Engineer: The starting design is a 71-residue minibinder against an EAL domain-containing protein from Alteromonas.

Target sequence: MPIREISEAFTIDDIVPYFQPIVDLHSQGVWRYECLARLITQGDKTFLPSEFLYLLEREHHVNTLAANMFVQCASYFRDVNIPWNINITANDLHNDELIHTLITHLASYPNPERVSIEVTASTALSNPKQLMTFIDKSMHAGLGVFIDNVGSCPGNIRALMSVPVRGIKLAGGLIRHYDEQDAVREYVDYLLGMCEQHSINVIAEHVEDELLLERVKRLPIRYAQGYVFSPPMANVRQAQQRH

Starting binder: SPFPMTESFPNILDFAGSQLFEVYNNEEDFDEAEQESAFRKELGDDITEEQLRYILSLMRKLHAFFKAERQ

How does it sit?

Analyst: Binder helix 1 runs along a target loop, with L20, F21 and Y24 around target P154 and D14 in a salt bridge with target R158. Helix 3 rests L58, K61 and L62 against target A183, while F66 spans the loop and target Y187. All structures and binding effects here are computed, and would take experiments to confirm.

Engineer: Does Y24W give this binder better affinity than the start has?

Analyst: Yes, better predicted affinity. Both rings lie against target C153 and P154, so the larger indole probably covers the same patch more fully. This variant becomes the parent.

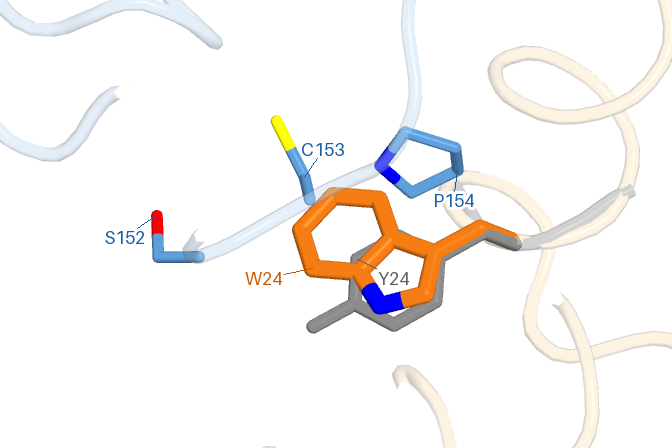
Y24W, with the old side chain gray, the new one orange and target S152, C153 and P154 blue. Throughout, dashed lines are the polar contacts of just the one model drawn; a bond that most other predictions lack is treated as absent in the text.

Engineer: Should F66K be considered a downgrade from the parent?

Analyst: Yes, a large predicted downgrade. The phenylalanine contacts target G151 through P154, plus Y187. The variant cannot be placed reliably, but a flexible, charged lysine is presumably a poor substitute for a ring between those surfaces.

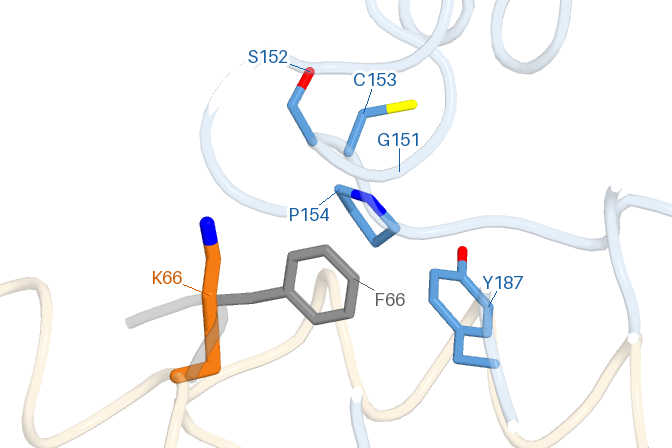
F66K beside target G151 through P154 and Y187.

Engineer: Does W24L improve binding?

Analyst: No, it makes predicted binding far worse. Leucine keeps target P154 but loses C153, suggesting that this spot needs a broad ring. New hydrogen bonds from binder D14 to target R158 and Y190 do not compensate.

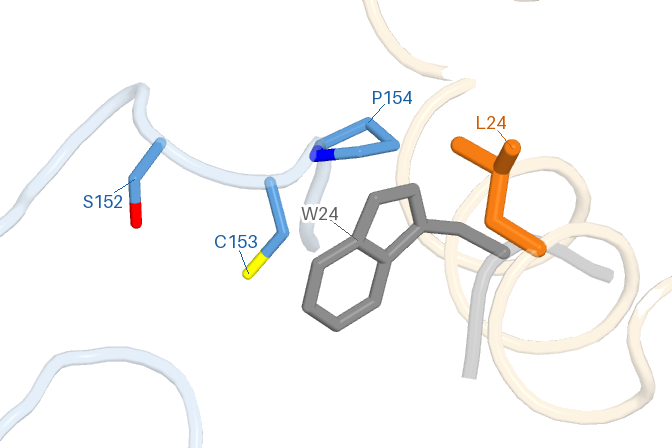
W24L beside target S152, C153 and P154.

Engineer: Any binding penalty from W24L+K61M?

Analyst: Yes, a heavy predicted penalty. In the parent, W24 meets target C153 and P154, and K61 meets target A183. The variant has no dependable structure to compare. W24L is very costly alone, so the effect of K61M remains unclear.

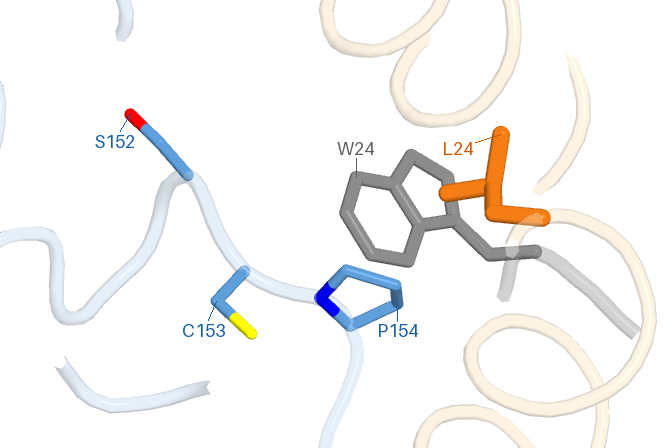
The W24L mutation of this pair, near target S152, C153 and P154.

Engineer: What does S18D+Y54W do to the interaction?

Analyst: It tightens the modelled interaction. On helix 1, serine only grazes target N156 in the parent, whereas aspartate packs against it and forms a hydrogen bond; carboxylates are good partners for an amide. On helix 3, tryptophan gives up tyrosine's hydrogen bond to target E186. This variant alone cannot apportion credit, and both mutations join Y24W in the parent.

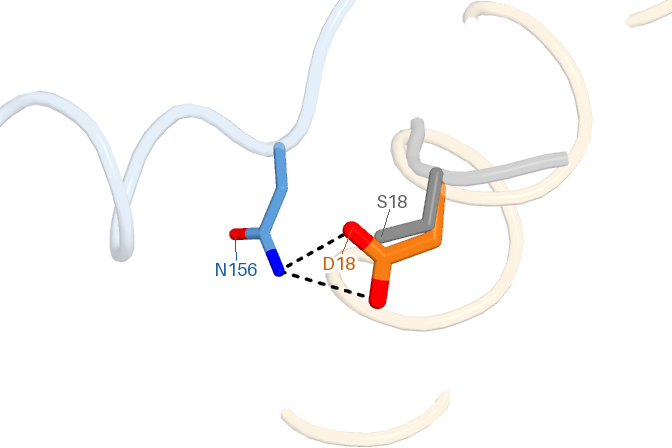
S18D beside target N156.

Engineer: Does D18S+F21L gain or lose affinity?

Analyst: It loses predicted affinity. Serine drops the hydrogen bond to target N156. At binder position 21, leucine retains target L125 and P154 but misses S122, S126 and C153, which the ring reaches. Either loss could contribute.

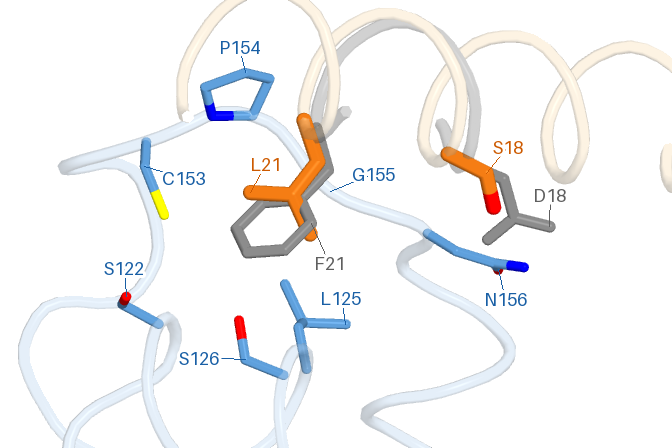
D18S+F21L with target S122, L125, S126 and C153 through N156.

Engineer: Does D18Y give better affinity than the parent has?

Analyst: No, poorer computed affinity. Tyrosine only brushes target N156, without aspartate's hydrogen bond. Binder N11 also loses its bond to target R158, although binder M5 picks up packing elsewhere. With W54 unchanged, this suggests that the aspartate itself is useful.

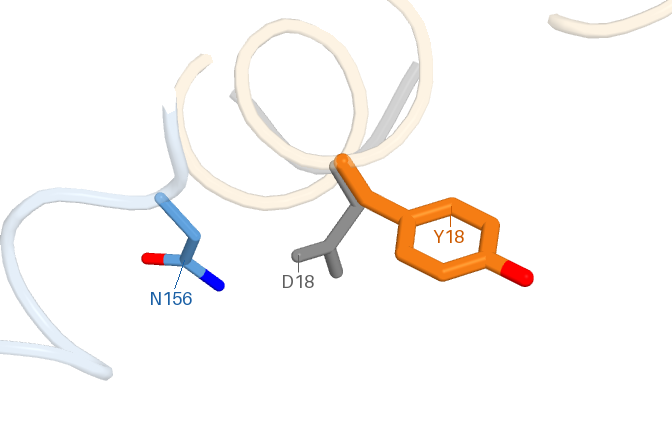
D18Y beside target N156.

Engineer: Is F21Y a downgrade?

Analyst: No, essentially a lateral move in the predictions. The ring keeps most of its packing, and tyrosine adds hydrogen bonds to target S126 and the S122 backbone. These may only repay the cost of taking the hydroxyl out of water. The parent keeps F21.

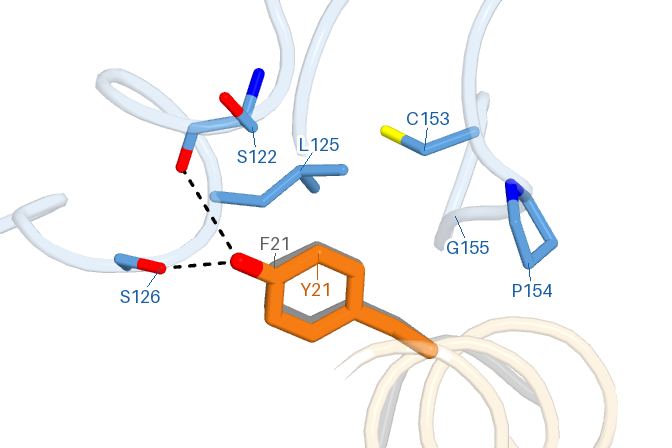
F21Y among target S122, L125, S126, C153 and P154.

Engineer: Does D14Y+F21W improve binding?

Analyst: No, binding is predicted to be far worse. Tyrosine stays against target N156 and R158 but cannot form aspartate's salt bridge. Tryptophan keeps target S122 and L125 while losing S126, C153 and P154. Lost charge pairing and poor ring fit are both plausible causes, and they cannot be separated here.

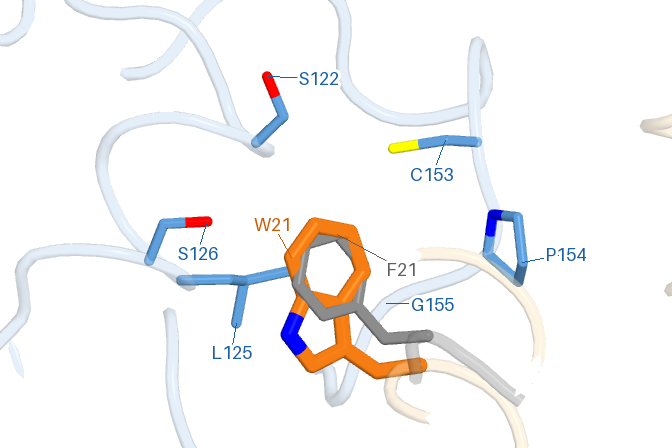
The F21W mutation of this pair, among target S122, L125, S126, C153 and P154.

Engineer: Any penalty from L62Q?

Analyst: None predicted, and no bonus either. This helix 3 position trades packing against target A183 and Y187 for a hydrogen bond to the A183 backbone. Elsewhere, binder M5 gains contacts and N11 loses its bond to target R158. The changes may cancel, and L62 stays.

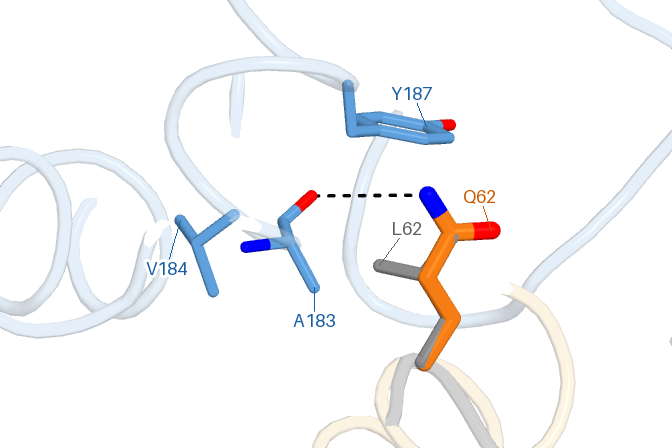
L62Q beside target A183, V184 and Y187.

Engineer: Say what L20F does to the interaction.

Analyst: It loosens the modelled interaction greatly. Either side chain touches target P154, but with phenylalanine, binder F21 loses target C153 and binder D14 loses its packing against target N156. The bulky ring may disturb how helix 1 sits along the loop.

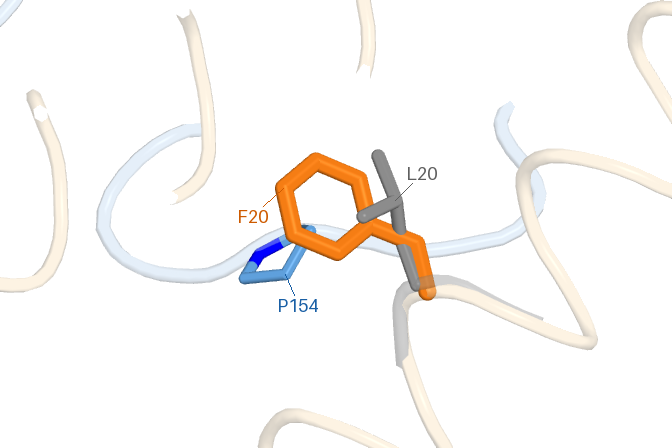
L20F beside target P154.

Engineer: Does P10L gain or lose affinity compared with the parent?

Analyst: It gains predicted affinity. Proline, early in helix 1, hardly reaches target R158 in the parent. Leucine lies against both R158 and Y190, probably using the arginine's aliphatic stem and the tyrosine's ring. Other gains include a salt bridge from binder E7 to target R158 and contact between binder M5 and target Y190. P10L is carried forward.

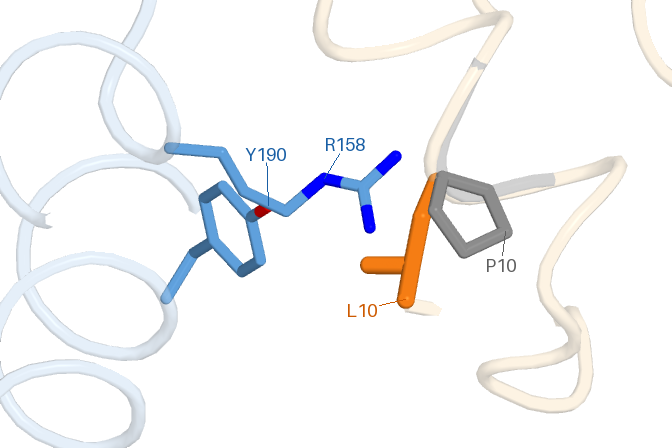
P10L beside target R158 and Y190.

Engineer: Does W24L+L58R give better affinity than this new parent has?

Analyst: No, poorer expected affinity. On helix 3, arginine forms a salt bridge with target E186 but gives up leucine's contact with target A183. Position 24 again loses target C153. W24L could explain the decline, so the arginine's own value is unresolved.

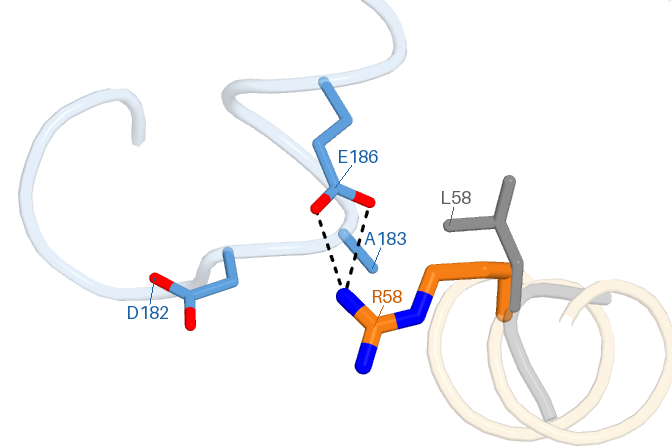
The L58R mutation of this pair, near target D182, A183 and E186.

Engineer: Should we count G17R as a downgrade?

Analyst: Yes, a severe one by prediction. Glycine on helix 1 makes only glancing contact with target G155 and N156. Arginine packs against them and Y190, but binder L13 loses target Y190 and binder D14 loses its backbone hydrogen bond to target N156. The long side chain seems to crowd out its neighbours.

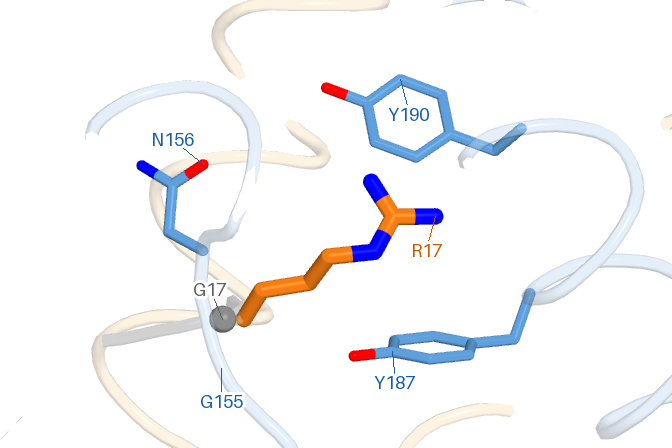
G17R among target G155, N156, Y187 and Y190.

Engineer: Does L20M improve binding?

Analyst: No, it is predicted to be roughly neutral. Methionine rests on target P154 as leucine does, and its flexible chain presumably fits where a rigid ring struggles. The parent keeps L20.

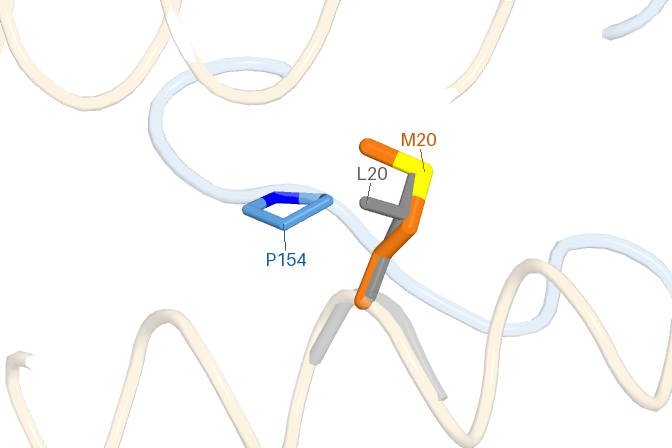
L20M beside target P154.

Engineer: Which design ranks highest overall?

Analyst: The one carrying P10L+S18D+Y24W+Y54W. Its predicted binding is far better than the start's, and its interface is modelled with confidence.

Final sequence: SPFPMTESFLNILDFAGDQLFEVWNNEEDFDEAEQESAFRKELGDDITEEQLRWILSLMRKLHAFFKAERQ

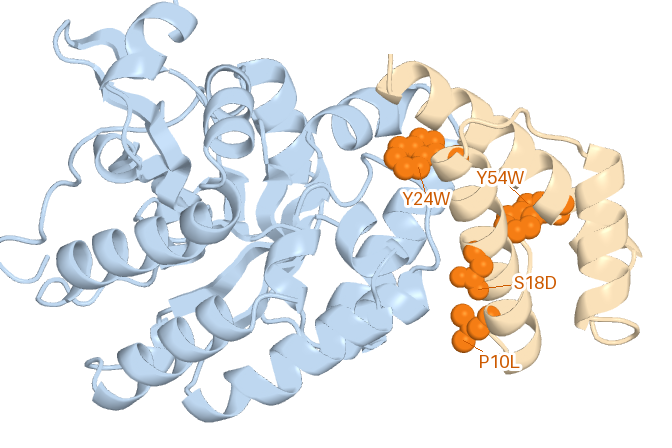
The final complex, with the target pale blue, the binder pale orange and side chains that differ from the start as orange spheres.

Engineer: What does this target want from a binder?

Analyst: The predictions favor aromatic cover around target C153 and P154: tryptophan at binder position 24, phenylalanine or tyrosine at 21, and phenylalanine at 66. Beside these, they favor leucine or methionine at 20 and glycine at 17. Aspartates at 14 and 18 pair with target R158 and N156 respectively, and leucine at 10 covers target R158 and Y190.

On helix 3, position 62 accepts leucine or glutamine. F65 contacts target L174, H177 and V184 but is never varied, and binder positions 14, 54, 58 and 61 change only in pairs, so their preferences are less certain.

The predictions argue against leucine at 24, lysine at 66, tyrosine at 18 and the D14Y+F21W combination. They also disfavor arginine at 17 and phenylalanine at 20, where extra bulk near the target loop appears to cost the neighbouring residues their contacts.